# Recognizing a helical surface on a DUF721 protein

A protein surface that mixes nonpolar side chains with charged ones makes two demands on a partner: the nonpolar groups need a close fit, and the charges need either water or a suitable neighbor. The target here, a DUF721 domain-containing protein from Chlamydiota, presents such a surface, mostly on helices. The binder is a 71-residue minibinder. Every structure and every binding effect described here is a computational prediction, not a measurement.

The target sequence, which may be one domain of the protein: MSKPYSRTSRSYDGTEVTSHHINDLLPNVLSKIGKAYEQRSDLILAMWPIIIGPKLSALTQAVSFSSGVLVVKVKNSTLYSLLSQNDKPRLLSQLRQKFPRVEIKTILFRIG

The starting binder: SNSNYYFPPEIQELLREIRAMLREMRRELSPEQMRRSYERMRRAVERISPEAAERLREIYEEELRIYLAEQ

Predicted complex (target, then binder):
Amino acid sequence: MSKPYSRTSRSYDGTEVTSHHINDLLPNVLSKIGKAYEQRSDLILAMWPIIIGPKLSALTQAVSFSSGVLVVKVKNSTLYSLLSQNDKPRLLSQLRQKFPRVEIKTILFRIG
Amino acid sequence: SNSNYYFPPEIQELLREIRAMLREMRRELSPEQMRRSYERMRRAVERISPEAAERLREIYEEELRIYLAEQ
């Protein structure tokens, strides 16, 4: 069973259709491109445990990413204060490093 | 069967990125934490393509097998 073909990143800009059947392929390709960009938001959420670390992962929950804002629920007020006051710049930098093509404006912590 | 699936380059890139993420999770997280992140990614990918989600499951199982072999 053969594996799907893999290419190096950014060698294809995602706007080009490679076949002469453009009428049949373009809407499907554009839909998949749009969905792939939406899935990067879900990937950011999935990567939160790596960003925050295994110990603190159990005390937090990444709940949404929209308009550049990552919303994270935090289980206790002491951790909320520490993350909000001390760790936000570092965590934001780590997120941007993992997702350089996504605009990440800030992390919004909430008690919940 | 996934033997005849062709993925558009954008989906191929997504799967490659997810493989790297799962590899990092294997190294840094407990198996249960990795599984929870995998389930989130699987559900998201399934909305794009059930075939891509099946490929993602195979990737996840490969990484889990590596973890078990390293124990």

The binder meets the target with two helices and the loop between them. Helix 1 lies against the target's Leu43, Met47, Ile50 and Phe99 and pairs with nearby basic residues. The loop reaches the target's Pro49 and Pro54, and helix 2 runs past its Ala46, Asp42 and Gln39. Each round tests a replacement in the binder against the best design so far, called the reference.

## The connecting loop and helix 1

Round 1 tests Leu29Tyr, and predicted binding is essentially unchanged. The binder's Leu29 rests on the target's Pro49, Ile50 and Pro54. Tyrosine keeps these contacts, adds Gly53 and forms a hydrogen bond to the Pro49 backbone. The pose shifts, however. The binder's Met21 gains the target's Ile50 but leaves Leu43 and Phe99, its Arg47 gains the target's Gln39, and its Glu13 loses a salt bridge to the target's Arg101. The gains and losses appear to cancel, and the starting design remains the reference.

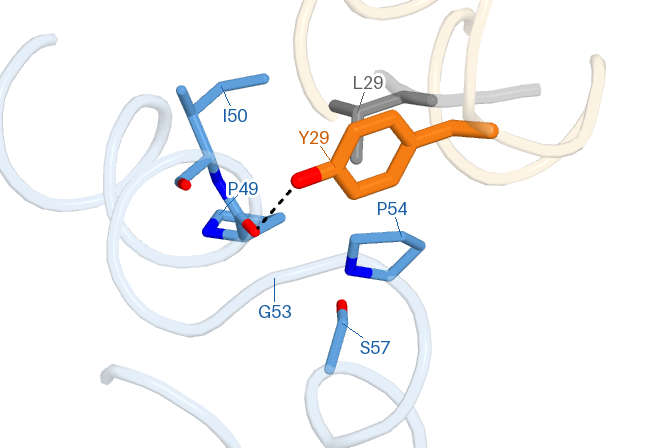
Leu29Tyr beside the target's Pro49, Ile50, Gly53, Pro54 and Ser57, with the old side chain gray, the new one orange and target residues blue. Dashes in these pictures mark polar contacts in a single prediction; the text counts only contacts that most of the models share.

In round 2, Met25Trp gives a poorer predicted binder. The binder's Met25, on helix 1, lies against the target's Met47 and Ile50, whereas the tryptophan variant cannot be placed on the target with confidence. A flexible methionine can mold itself to its neighbors, and a broad, rigid indole probably cannot fit the same space. Met25 stays.

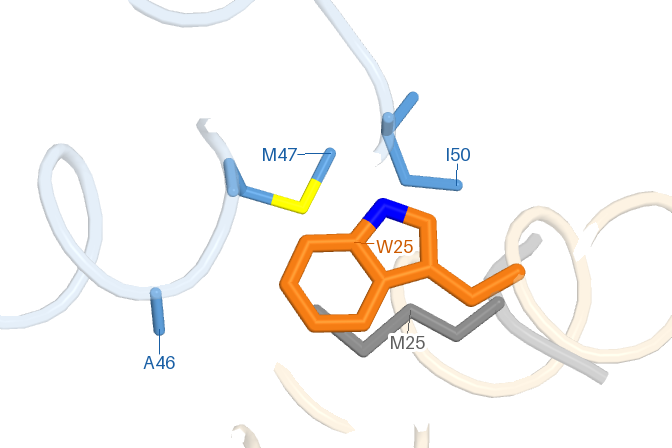
Met25Trp, laid onto the earlier design's pose, with the target's Ala46, Met47 and Ile50.

Glu28Asp, in round 3, ranks about level with the reference. The binder's Glu28, late in helix 1, touches the target's Ile50 and has no salt bridge to the target. The shorter aspartate only grazes Ile50 and Pro54, and the binder's Leu14 loses contact with the target's Leu43. Shortening the side chain while keeping its charge seems to matter little, and the replacement is not adopted.

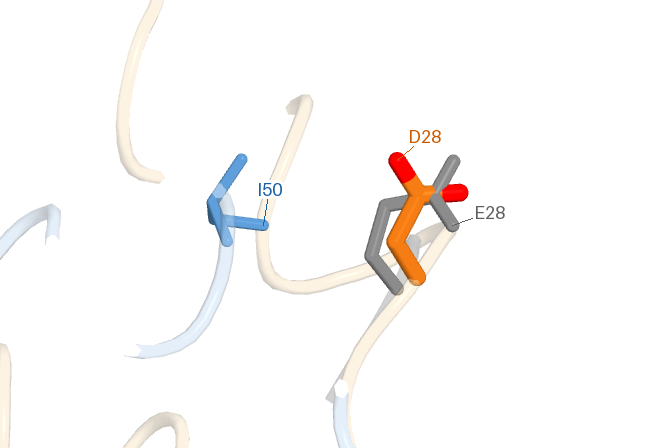
Glu28Asp next to the target's Ile50.

Round 4 brings Glu17Lys, and predicted binding is weaker. The binder's Glu17, on helix 1, forms salt bridges with the target's Arg40 and Arg101. With lysine, the model finds no reliable arrangement for the complex. The likely cause is the loss of those pairings, perhaps with repulsion from the arginines as well. Glutamate is retained.

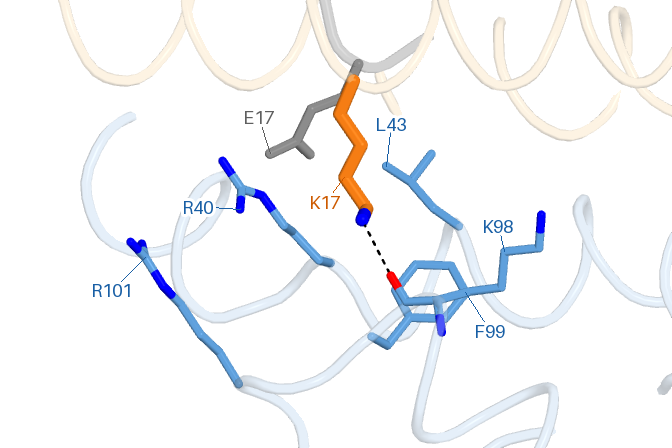
Glu17Lys among the target's Arg40, Leu43, Lys98, Phe99 and Arg101.

## Polar side chains on the two helices

Gln33Met comes out behind in the prediction in round 5. Near the start of helix 2, the binder's Gln33 lies against the target's Pro54 and hydrogen-bonds to its backbone. The methionine variant has no dependable pose. Methionine is similar in length but lacks the amide, which suggests that nonpolar contact alone is not enough here. The reference keeps Gln33.

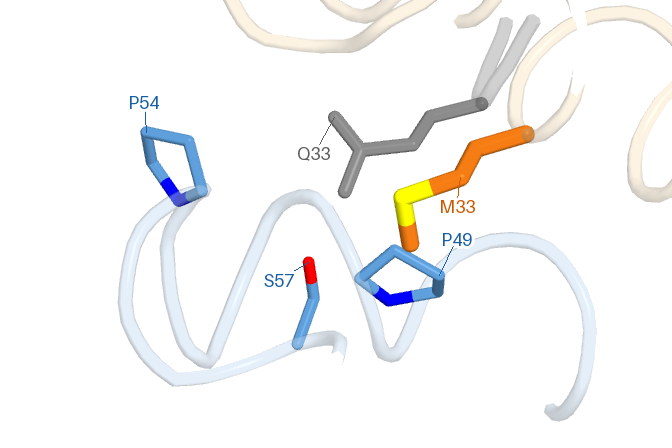
Gln33Met near the target's Pro49, Pro54 and Ser57.

Round 6 tests Glu17Gly, which ranks worse and is set aside. Glycine offers nothing to the target's Arg40 and Arg101, and the binder's placement is again uncertain. Glycine may also loosen the helix. Since removing the charge and reversing it both hurt, the simplest inference is that the acidic group itself is valuable.

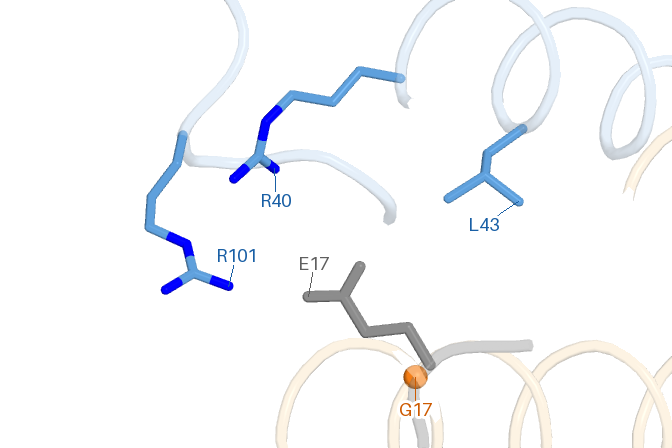
Glu17Gly with the target's Arg40, Leu43 and Arg101.

In round 7, Glu28Gln gives a better predicted binder. Glutamine lies against the target's Ile50 just as glutamate does, while the pose shifts and the binder's Leu14 leaves the target's Leu43. These contacts do not explain the gain. A neutral amide may be easier to hold beside a nonpolar residue than a carboxylate, which would fit the lack of benefit from aspartate. The Gln28 design becomes the reference.

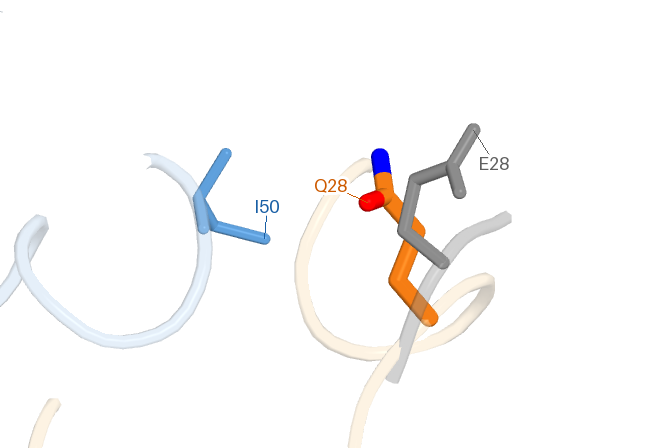
Glu28Gln against the target's Ile50.

## The nonpolar face of helix 1

Round 8 introduces Met21Phe, a large predicted loss. In the reference, the binder's Met21 sits against the target's Met47 and Phe99. No trustworthy complex emerges with phenylalanine. Both side chains are hydrophobic, so shape is the probable difficulty: a flat ring cannot follow the path of a slender, flexible chain. Met21 is kept.

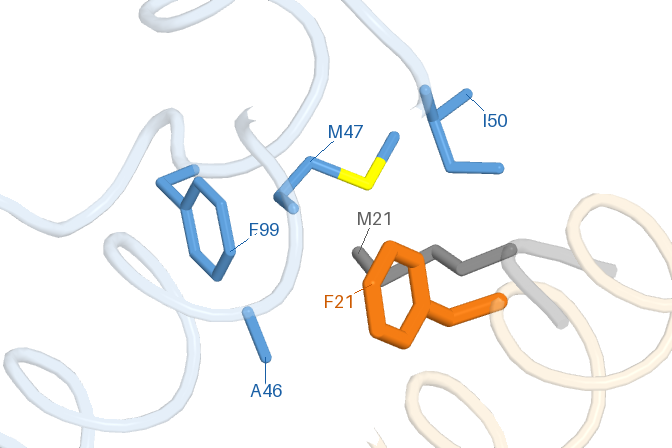
Met21Phe with the target's Ala46, Met47, Ile50 and Phe99.

With Ile18Leu, in round 9, predicted binding is much weaker. The binder's Ile18 contacts the target's Leu43, and the leucine variant has no well-defined position on the target. The two residues are isomers that differ in where the chain branches. That difference may disturb the fit against Leu43 or between the binder's own helices, though the contacts cannot say which. Isoleucine remains.

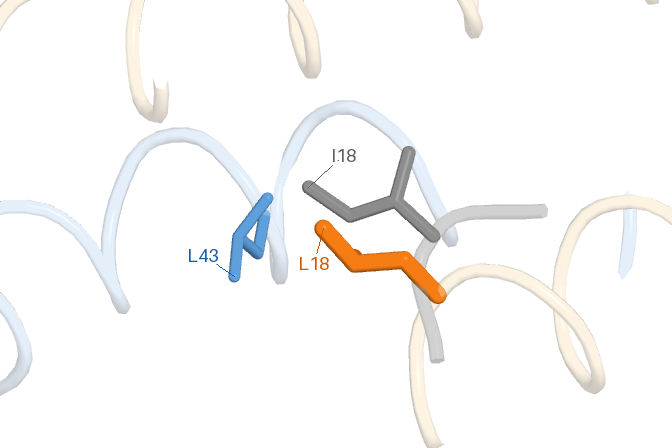
Ile18Leu beside the target's Leu43.

## The turn into helix 2

Pro31Leu ranks worse in round 10. Neither residue makes lasting contact with the target from this position at the start of the binder's helix 2. Elsewhere, the binder's Leu29 loses the target's Pro54, while its Ala44 gains a backbone hydrogen bond to the target's Gln39 and its Ile48 reaches the target's Lys35. The effect is presumably indirect: proline suits the first turn of a helix and may help set the course of the adjoining loop. It stays in place.

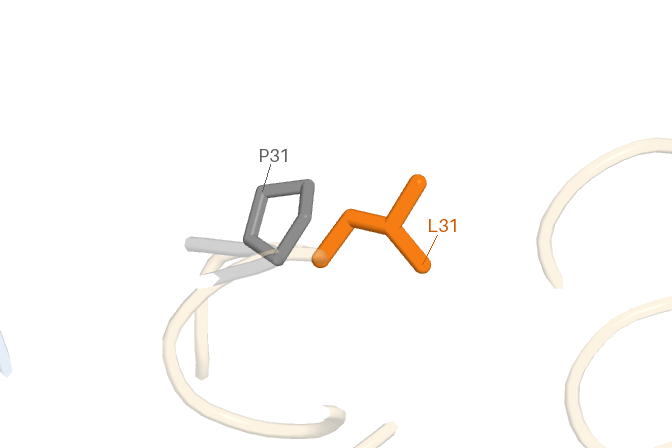
Pro31Leu, with no target residue close enough to be drawn.

Round 11 tests Leu29Ile, and the variant comes out far behind in the prediction. The binder's Leu29 contacts the target's Pro49, Ile50 and Pro54, but isoleucine yields no credible binding geometry. Leucine and the tolerated tyrosine both branch farther from the backbone than isoleucine does, so early branching may suit this loop poorly. The reference is unchanged.

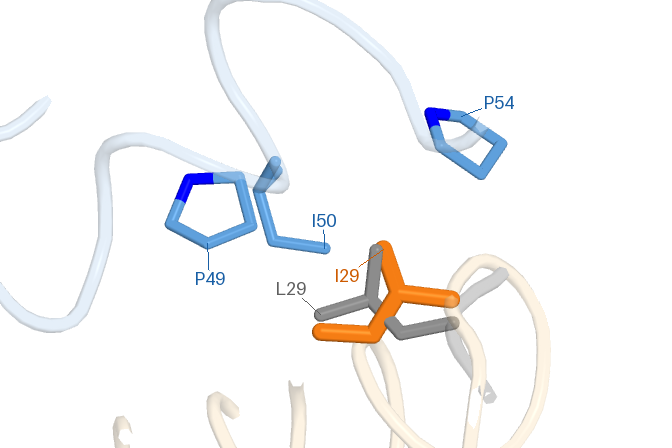
Leu29Ile, laid onto the earlier design's pose, with the target's Pro49, Ile50 and Pro54.

Leu29Arg, in round 12, makes a far poorer predicted binder and is also dropped. The pose is again unresolved. Arginine would bring a charge to the nonpolar patch of prolines and isoleucine that leucine covers. Together, the variants suggest that this position needs an uncharged, largely nonpolar side chain of suitable shape.

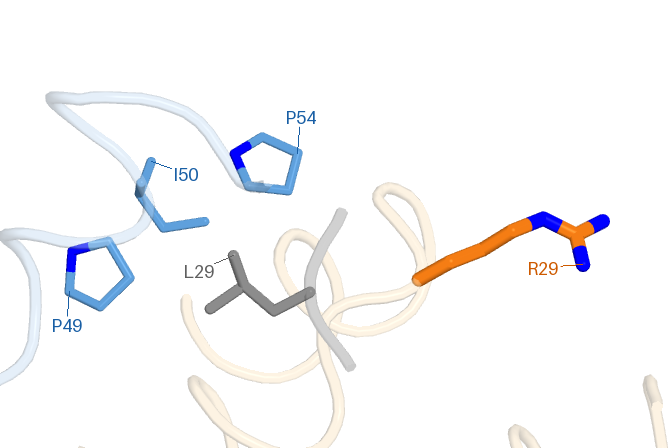
Leu29Arg, laid onto the earlier design's pose, with the target's Pro49, Ile50 and Pro54.

In round 13, Gln33Arg produces a large predicted loss. The binder's Gln33 hydrogen-bonds to the backbone of the target's Pro54, and the arginine variant cannot be positioned reliably. Arginine can donate hydrogen bonds, but it is longer and charged. Taken with the methionine result, this points to a need for a neutral donor with the reach of glutamine, which is retained.

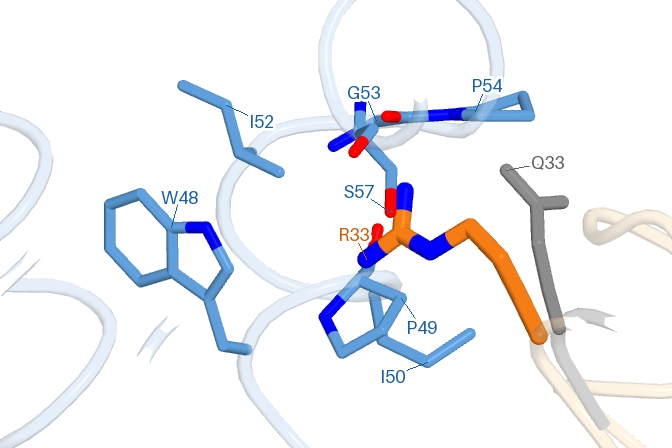
Gln33Arg, laid onto the earlier design's pose, with the target's Trp48, Pro49, Ile50, Ile52, Gly53, Pro54 and Ser57.

## Where the helices meet the target's Asp42 and Leu43

Round 14 tests Ala44Gly, and predicted binding is much stronger. The binder's Ala44, on helix 2, presses against the target's Asp42, whereas glycine only brushes Asp42 and Gln39. New contacts appear elsewhere, between the binder's Met25 and the target's Ala46, and between the binder's Ile48 and the target's Lys35. Glycine usually costs a helix some stability, but removing the methyl group may let the two surfaces settle together more comfortably. This design, carrying Glu28Gln + Ala44Gly, becomes the reference.

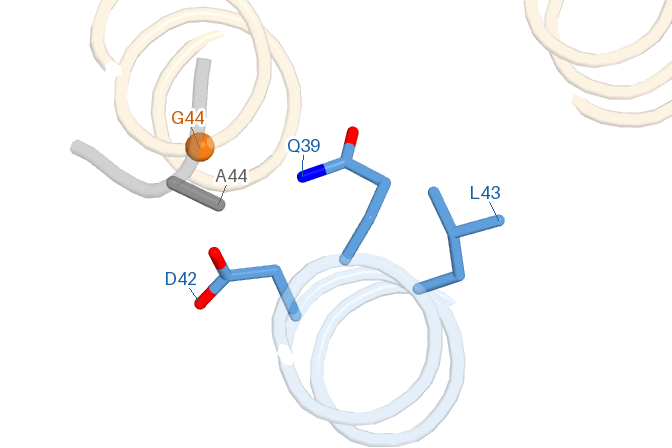
Ala44Gly facing the target's Gln39, Asp42 and Leu43.

Met21Gly ranks far worse in round 15. In the current reference, the binder's Met21 spans the target's Leu43, Met47 and Phe99, and without its side chain no convincing complex forms in the model. Glycine probably leaves a gap in this nonpolar cluster and may weaken helix 1. In light of the phenylalanine result, the site seems to need both filling and a matching shape. Methionine stays.

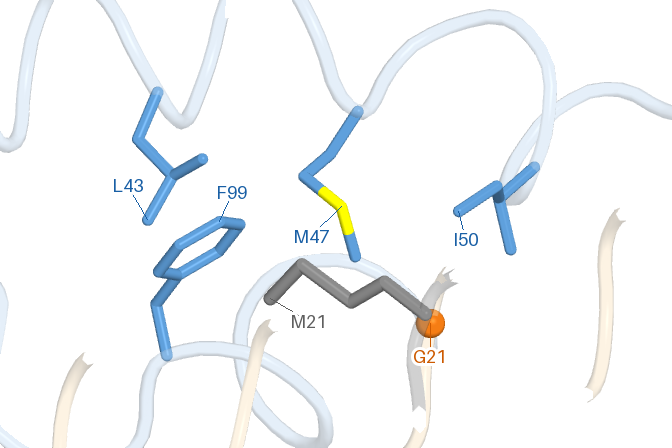
Met21Gly with the target's Leu43, Met47, Ile50 and Phe99.

In round 16, Arg40Ile makes no appreciable difference to predicted binding. The binder's Arg40, on helix 2, lies along the target's Leu45 and Ala46 and hydrogen-bonds to the backbone of Ala62. Isoleucine gives up these contacts and touches the target's Asp42 instead, while the binder's Leu14 regains the target's Leu43. The arginine's hydrogen bond thus appears dispensable, or its loss is offset. The reference stands.

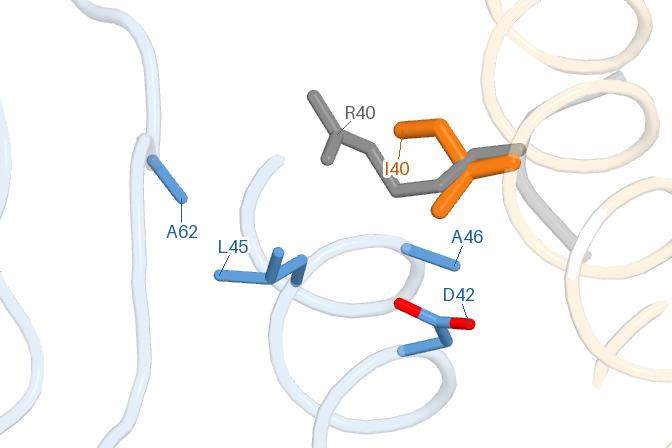
Arg40Ile near the target's Asp42, Leu45, Ala46 and Ala62.

## The interface as a whole

The best design carries Glu28Gln + Ala44Gly. It is a far better predicted binder than the starting design, and its interface is modelled with confidence.

Its sequence: SNSNYYFPPEIQELLREIRAMLREMRRQLSPEQMRRSYERMRRGVERISPEAAERLREIYEEELRIYLAEQ

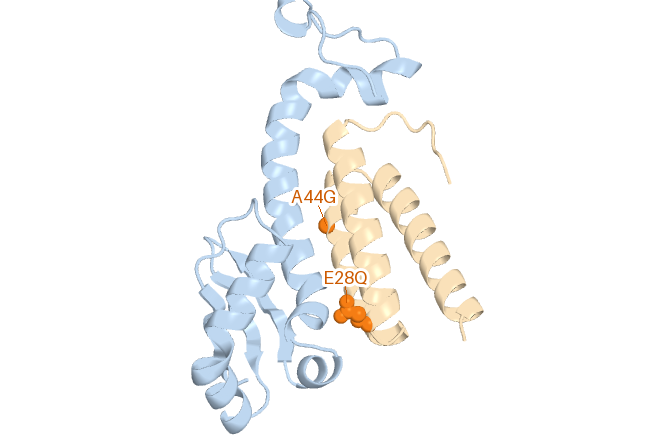
The whole final complex, with the target pale blue, the binder pale orange and the side chains that differ from the start as orange spheres.

The predictions favor a closely fitted nonpolar face, in which the binder's Ile18, Met21 and Met25 cover the target's Leu43, Ala46, Met47, Ile50 and Phe99. The binder's Leu29 extends this cover to the target's Pro49 and Pro54, and tyrosine is tolerated there in the starting design. Around that face, they favor an acid at binder position 17 for the target's Arg40 and Arg101, glutamine at 33 for the Pro54 backbone, and a neutral amide at 28 beside Ile50. On helix 2, they prefer proline at 31 and glycine at 44, opposite the target's Asp42, while position 40 accepts either arginine or isoleucine.

The same predictions advise against aromatic bulk at binder positions 21 and 25, emptying position 21, and moving the branch point at 18 or 29. They also disfavor giving up the acid at 17 or the amide at 33, and placing a positive charge at 17, 29 or 33.